# Mutating a minibinder against a Dialister glycosyltransferase

The target was a glycosyltransferase family 2 protein from Dialister.

Target sequence: MLISVIVPVYNVEKYLRRCVESIMSQTYKEIEILLIDDGSTDDSGRICDDLAIKDRRIHVFHKENGGVSSARNLGIERACGDYICFVDSDDWIDIDYFESAMPILKEAHPTLLMNNYMKDDGDGHRFCKFPPSPTLYLGEEEAFYEMVNGSHLGWEPIASFYEAIGCKRIKFDSHIVFGEDLLFRFPELQ

Starting binder sequence: PVSREELRRALRELERELRRIMREFGRSEEEFIGMFGMMASYVALYAQGFPIRKLIILQGDIRLEVEIDPDDTPEDVVDKMLRELRKALQ

The two are predicted to dock like this:
């Protein structure tokens, strides 16, 4: 079972190596890594090319800037895997993230698997790998406002596993600007 | 396509009811935030017409399996997810 890992890249030179190296080091090896450079003006594009020299599973595509949705759609178009996984270029994943998902993908064959990978610290305390947001400590209405504006809640289902056939039938809308588009849907939050 | 008001109503219901359920079962605020982010993201994808028939959500010891009907409204989807969550937490 091949997983296509799509990484949209735009001006993330400080974080990109950590992100991609966390994918390269996965214990599950049957992956392809699609780095979609969305017209970066910093060293991100060069870093993509350097990483591709190190690992033959990495494929780099350079395009003119069109926003994250356009980069994701190009990745979907070029993907050859059975499942598609999106990883943000400023994030990272645990070494066993794909391997831990394999039994579920093979057993249940979900159209979509969303995984907020949780680890116990051995004392019964838990923590999330899905991007934590300190702003959600502010209360119920502030949490909803942050979700609508998309700054800290992980509004996008990052590191989720999409069945490729279904995913290829739908294109992410390149005209939806995160936050601003939702503000048109929730005008009372302006 | 789902109306703006219908989506808003579904997301408001999700936030309110999910918080209540998570508190009832002693789950942390961080666990609520993660689960809400995943469920809200899915509702937004569903509202855009993403053809999802079987949704699986994982967080820690929580595994949700939700079967989605093509005719479900966003509120129907929210109700299904919350029902499955309550089963998983019991």

All structures and binding effects described here were predicted by computation, not measured.

## Trial 1: Y to S at position 42

Changing Y to S at position 42 was predicted to strengthen binding greatly. The starting binder could not be placed reliably on the target, whereas the mutant could, with S42 in its second helix just grazing target L112 and M114. Since serine contributed so little contact, the likely benefit was the removal of a ring too bulky for this spot. The mutant became the baseline.

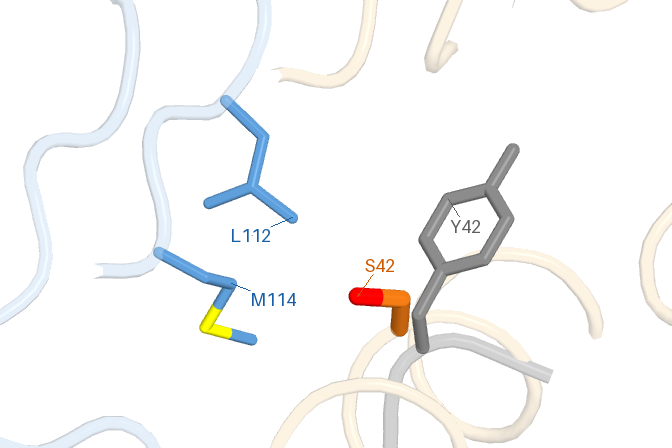
Y to S at binder position 42 near target L112 and M114, with the old side chain gray, the new one orange and target residues blue. Each close-up shows one of several predicted models, with close polar atoms joined by dashes; the discussion ignores those that don't recur across predictions.

## Trial 2: I to K at position 56

Predicted binding weakened sharply with I to K at position 56. In the binder's first strand, I56 had rested against target I104, P110 and L113, while its backbone hydrogen-bonded to those of target L112 and M114. With lysine, no reliable complex emerged, plausibly because a charge is costly to bury among nonpolar side chains. The baseline kept isoleucine.

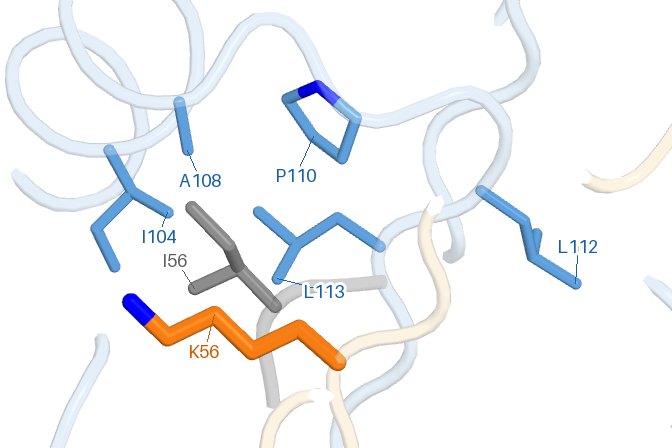
I to K at binder position 56, with target I104, P110 and L113.

## Trial 3: F to H at position 50 and I to V at position 57

Together, these mutations were predicted to weaken binding, and both were dropped. Binder F50 had reached from a loop to target T111, Y162, G166, C167 and I170; histidine kept only I170, and the binder shifted. Its strand residue 57 touched target M114 as either isoleucine or valine. The contacts suggested that a smaller, more polar ring filled the phenylalanine site poorly, although neither mutation was tested alone.

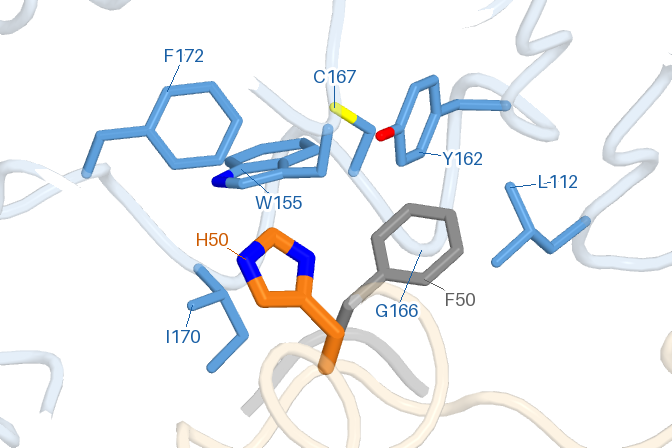
F to H at binder position 50, with target Y162, G166, C167 and I170.

## Trial 4: I to Q at position 52 and K to R at position 54

This pair weakened modelled binding, so the baseline stood. Binder I52 had brushed target T111 and L112, whereas glutamine found no lasting partner. Binder R54 preserved lysine's hydrogen bond to the target A108 backbone, but lost its packing against A108 and its backbone pairing with target L112. The binder moved, and either mutation could have loosened the junction between its loop and strand.

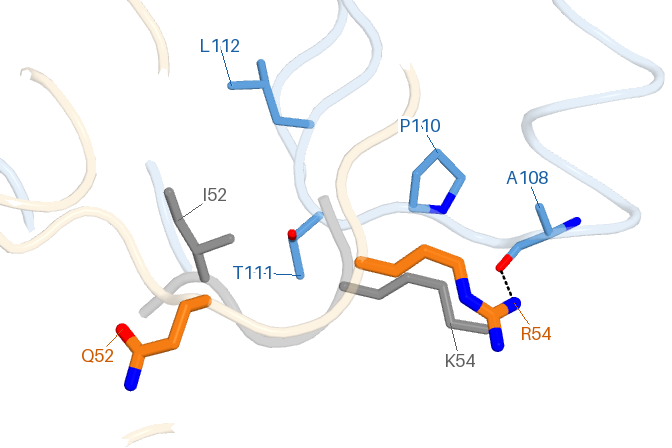
I to Q at binder position 52 and K to R at position 54, with target A108, P110, T111 and L112.

## Trial 5: E to K at position 30 and R to Y at position 53

Predicted binding was essentially unchanged by these mutations, and neither was kept. Binder E30 had hydrogen-bonded to the backbone of target C128, while lysine made no persistent contact. Binder Y53 retained a backbone hydrogen bond to target T111 and also leaned against that residue. A shift brought binder L11 and A40 against target W155, so gains may have offset losses.

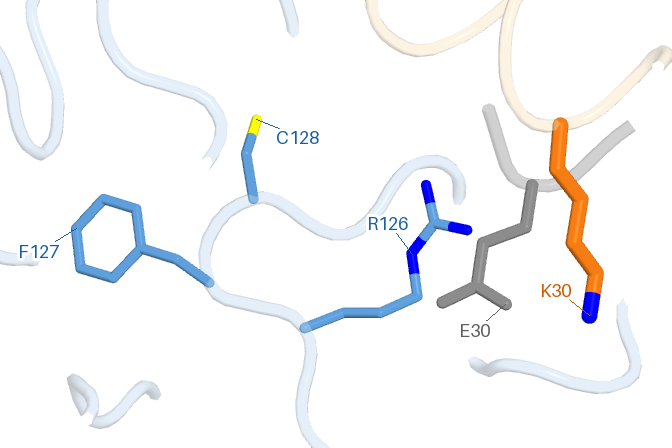
E to K at binder position 30, with target R126, F127 and C128.

## Trial 6: R to M at position 8

Changing R to M at position 8 left computed binding about the same. In the binder's first helix, arginine had touched target L182; after the binder shifted, methionine had no consistent partner. That arginine contact was apparently dispensable, but the baseline stayed as it was.

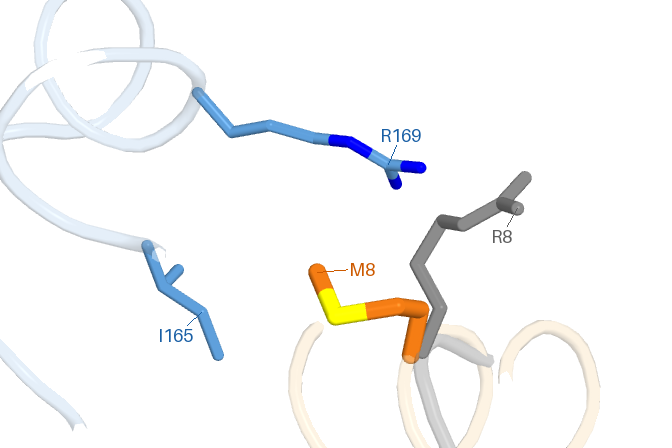
R to M at binder position 8, with target I165 and R169 and the old binder superimposed on the new pose.

## Trial 7: R to S at position 19 and A to V at position 40

These mutations made no clear difference to predicted binding and were set aside. Binder R19 had only skimmed target L138, serine made no regular contact, and binder position 40 lacked a stable partner before and after. Both sites seemed peripheral in this arrangement. The binder shifted and its R12 gained a salt bridge to target E141, without evident net benefit.

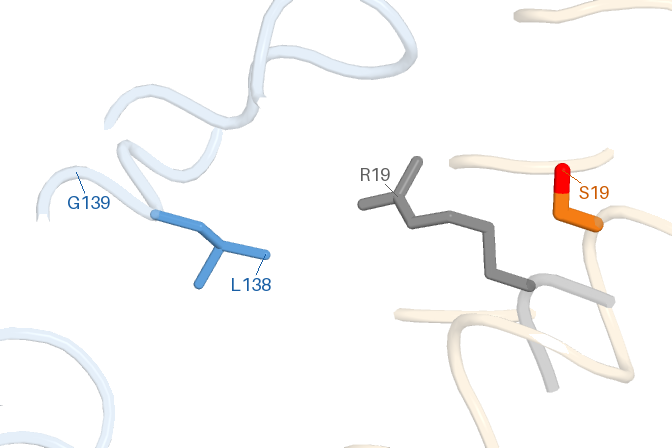
R to S at binder position 19, with target L138 and G139.

## Trial 8: M to Q at position 38 and L to Q at position 55

The two glutamines were predicted to weaken binding and were not retained. Binder M38 had lain against target M114, N115 and N116. Glutamine stayed against M114 and N116 and added hydrogen bonds to the N115 and N116 backbones. Binder Q55, like leucine, touched target L112. The shifted binder gained contacts elsewhere too, but these may not have repaid the cost of stripping water from polar amides beside nonpolar residues.

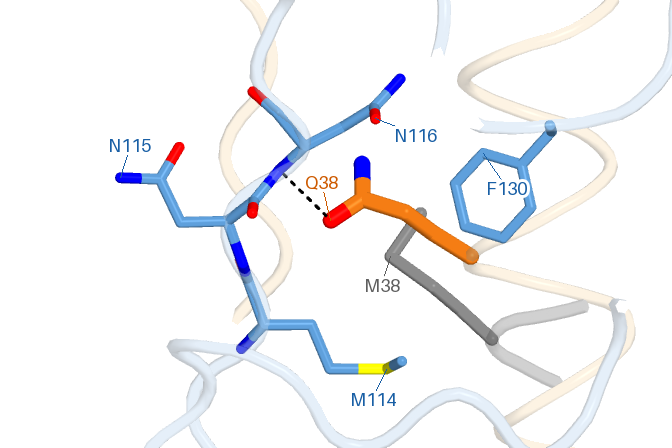
M to Q at binder position 38, with target M114, N115, N116 and F130.

## Trial 9: R to M at position 8 and I to L at position 52

This combination strengthened predicted binding and became the baseline. As the binder shifted, its position 8 left target L182 for E141 and F144, whose aromatic ring is a natural partner for methionine. Binder L52 settled against target L112, which isoleucine had scarcely reached. Because M8 alone had been neutral, the gain probably required leucine's different branching, either by itself or together with methionine.

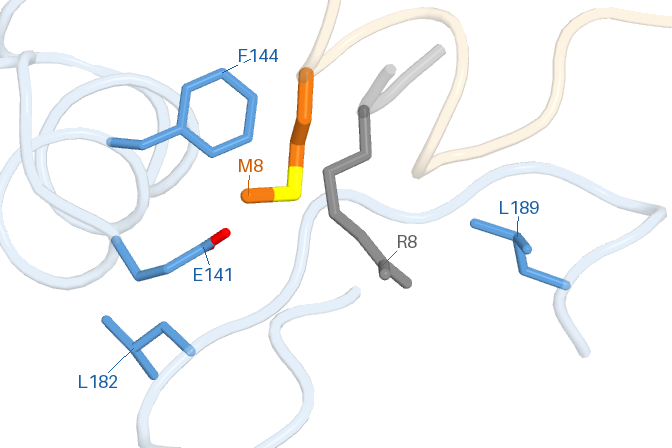
R to M at binder position 8, with target E141, F144, L182 and L189.

## Trial 10: R to E at position 4 and S to E at position 41

Modelled binding strengthened with these glutamates, and both entered the baseline. Binder R4 had lacked a regular partner, whereas E4 lay against target R185 and F186, plausibly helped by the neighbouring positive charge. Binder S41 had hydrogen-bonded to the target G154 backbone; the longer E41 instead reached target M114 and P157 and hydrogen-bonded to Y162. A shift also brought binder R12 and E15 against target F144. The credit could not be divided between the mutations.

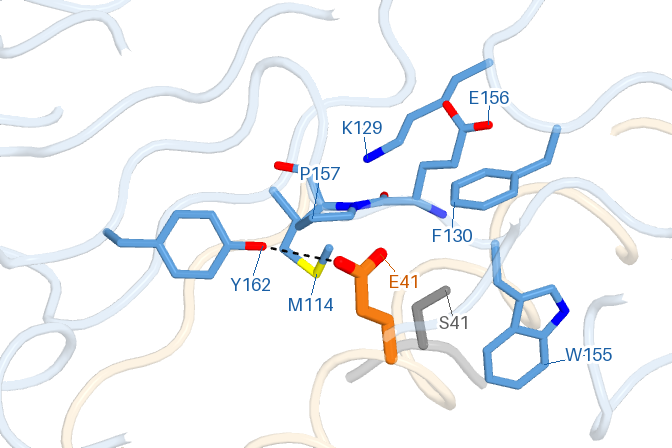
S to E at binder position 41, with target M114, P157 and Y162.

## Trial 11: F to E at position 32

Predicted binding held level after F to E at position 32. The binder's phenylalanine had made no sustained contact, while glutamate touched target L138. A leucine side chain offers a carboxylate neither a countercharge nor a hydrogen bond, which may explain why the contact added little. The baseline kept F32.

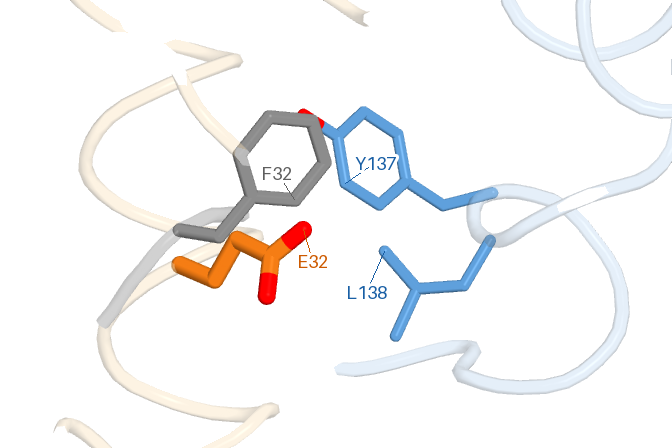
F to E at binder position 32, with target Y137 and L138.

## Trial 12: E to R at position 4 and S to H at position 42

These mutations were predicted to weaken binding severely and were discarded. Binder E4 had contacted target R185 and F186, and binder S42 had sat lightly beside target L112 and M114; the mutant had no dependable placement. Arginine may have been repelled by target R185, but earlier binders had docked with R4. Suspicion therefore fell more on histidine, which, like the original tyrosine, put a ring at position 42, though its effect was not isolated.

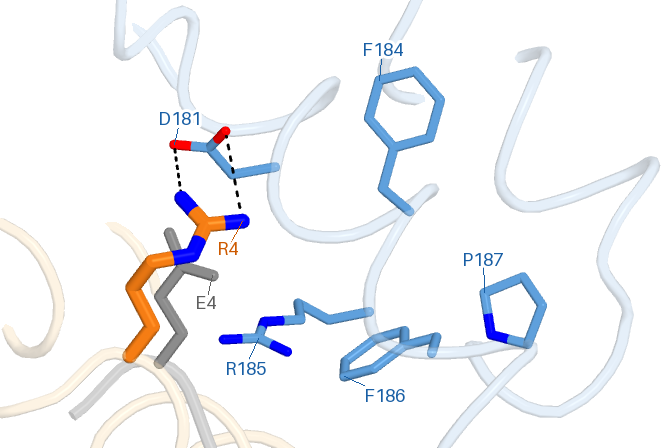
E to R at binder position 4, with target D181, R185 and F186.

## Trial 13: R to N at position 53 and L to I at position 58

Computed binding weakened with this pair, leaving the baseline in place. Binder N53 kept the backbone hydrogen bond to target T111 but lost arginine's packing there. Binder I58 preserved backbone pairing with target M114 and N116, yet no longer reached target I104. Binder M38 also lost target F130. Thinner packing around intact hydrogen bonds was a plausible cause.

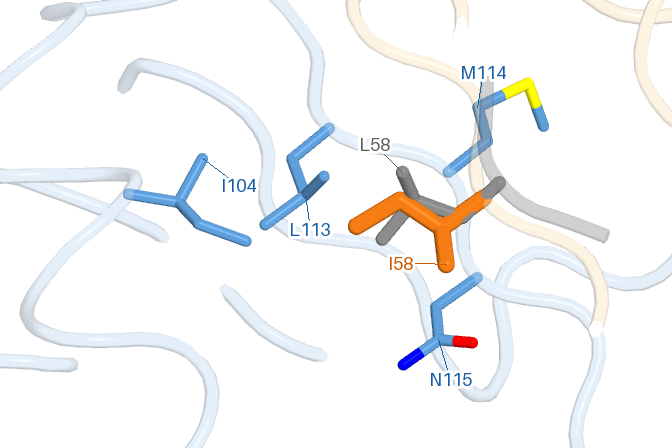
L to I at binder position 58, with target I104, L113, M114 and N115.

## Trial 14: E to L at position 13 and L to I at position 58

This pairing was predicted to strengthen binding, and it became the baseline. Binder position 13 had no lasting target contact as either residue. Binder I58 kept its backbone pairing and its contact with target N115, but gave up target I104 and L113. Elsewhere, binder E29 gained a hydrogen bond to target S133, and binder E30 met target F130.

Contacts at the mutated sites did not explain the gain. Leucine may have stabilized the first helix, but I58, having appeared in opposite outcomes, could not be called beneficial by itself.

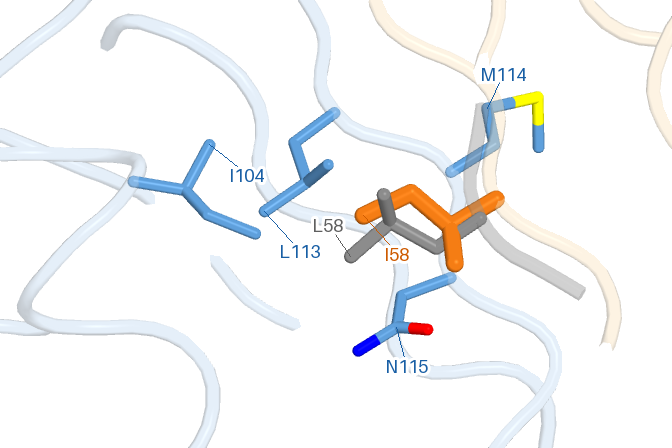
L to I at binder position 58, beside target I104, L113, M114 and N115.

## Trial 15: E to L at position 30

Changing E to L at position 30 greatly weakened predicted binding, so glutamate stayed. Binder E30 had rested against target F130, whereas leucine met target F144 in a shifted complex. The salt bridge from binder R12 to target E141 disappeared, as did the hydrogen bond from binder E29 to target S133. Leucine may have drawn the binder toward a competing nonpolar site. Lysine had been tolerated here in an earlier pair, suggesting that polarity mattered more than negative charge.

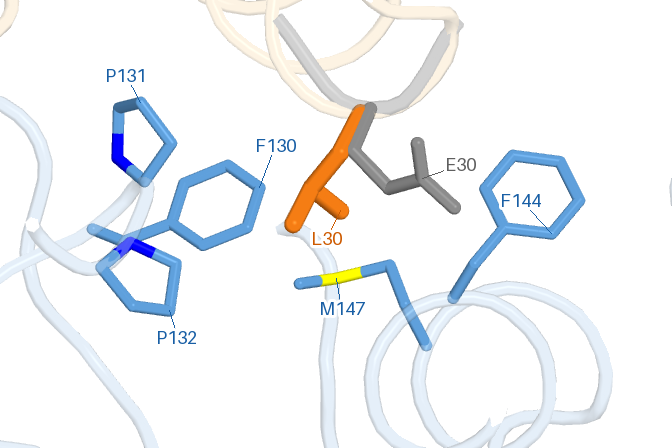
E to L at binder position 30, with target F130, F144 and M147 and the old binder superimposed on the new pose.

## Trial 16: E to Q at position 31 and E to K at position 41

Binding was predicted to weaken with these mutations, and neither was adopted. Binder position 31 lost only a glancing contact with target F130. Binder K41 still touched target M114 and added W155, but exchanged the hydrogen bond to target Y162 for bonds to the G154 and E156 backbones. Binder E29 also lost target S133. The new interactions were apparently poor substitutes, although lysine was not tested alone.

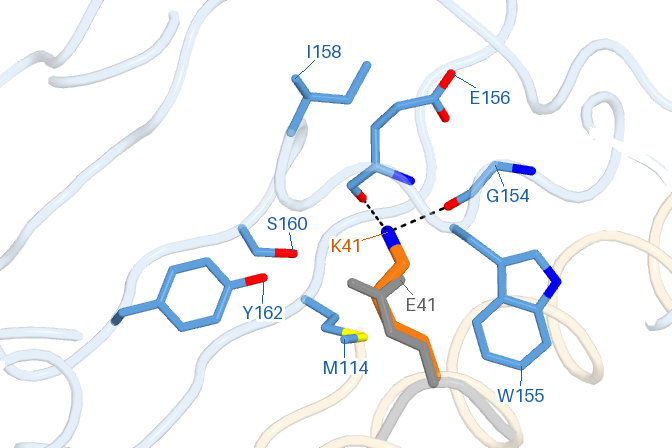
E to K at binder position 41, with target M114, G154, W155, E156 and Y162.

## Trial 17: R to W at position 12 and I to Y at position 56

The two aromatic replacements weakened modelled binding, and the baseline was retained. Binder W12 remained against target E141 and F144 but could not form arginine's salt bridge. Binder Y56 kept isoleucine's contacts and added target A108, while a shift separated binder E29 and E30 from target S133 and F130. Lost charge pairing, extra bulk on the strand, or both could have been responsible.

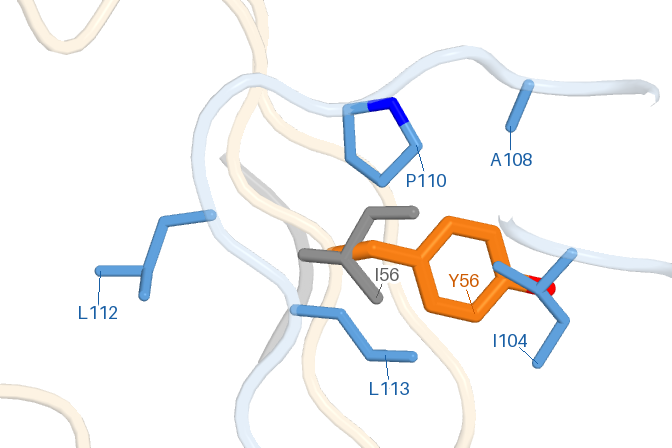
I to Y at binder position 56, with target I104, A108, P110 and L113.

## The final design and what the target wanted

The best design came from trial 14 and was predicted to bind far more strongly than the start, through a confidently modelled interface. Its new residues were E4, M8, L13, E41, S42, L52 and I58.

Final binder sequence: PVSEEELMRALRLLERELRRIMREFGRSEEEFIGMFGMMAESVALYAQGFPLRKLIIIQGDIRLEVEIDPDDTPEDVVDKMLRELRKALQ

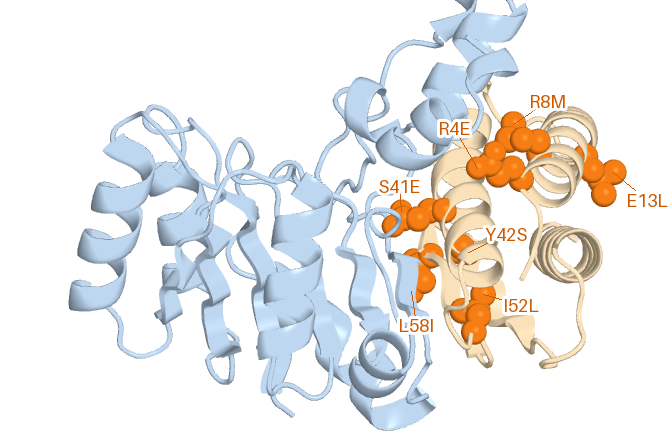
The whole final complex, with the target pale blue, the binder pale orange and side chains that differ from the start as orange spheres.

The predictions favored a binder strand whose positions 54, 56 and 58 paired with the target backbone between T111 and N116. Nonpolar side chains accompanied it: binder L52 and L55 against target L112, binder I56 against target I104, P110 and L113, and binder F50 against target Y162, G166 and C167.

In the binder's second helix, they favored a small residue at 42, methionine at 38 against target M114, glutamate at 41 bonding to target Y162, and polar residues at 29 and 30. Binder M8, L11, F32 and F36 covered the target's nonpolar F144, M147 and V148, while binder R12 paired with target E141 and binder E4 met target F186.

The predictions argued most clearly against tyrosine at binder position 42, lysine at 56 and leucine at 30. Paired mutations also cautioned, less directly, against more polar residues at 38, 50, 52 and 55, charge reversal at 41, and losing the salt bridge at 12.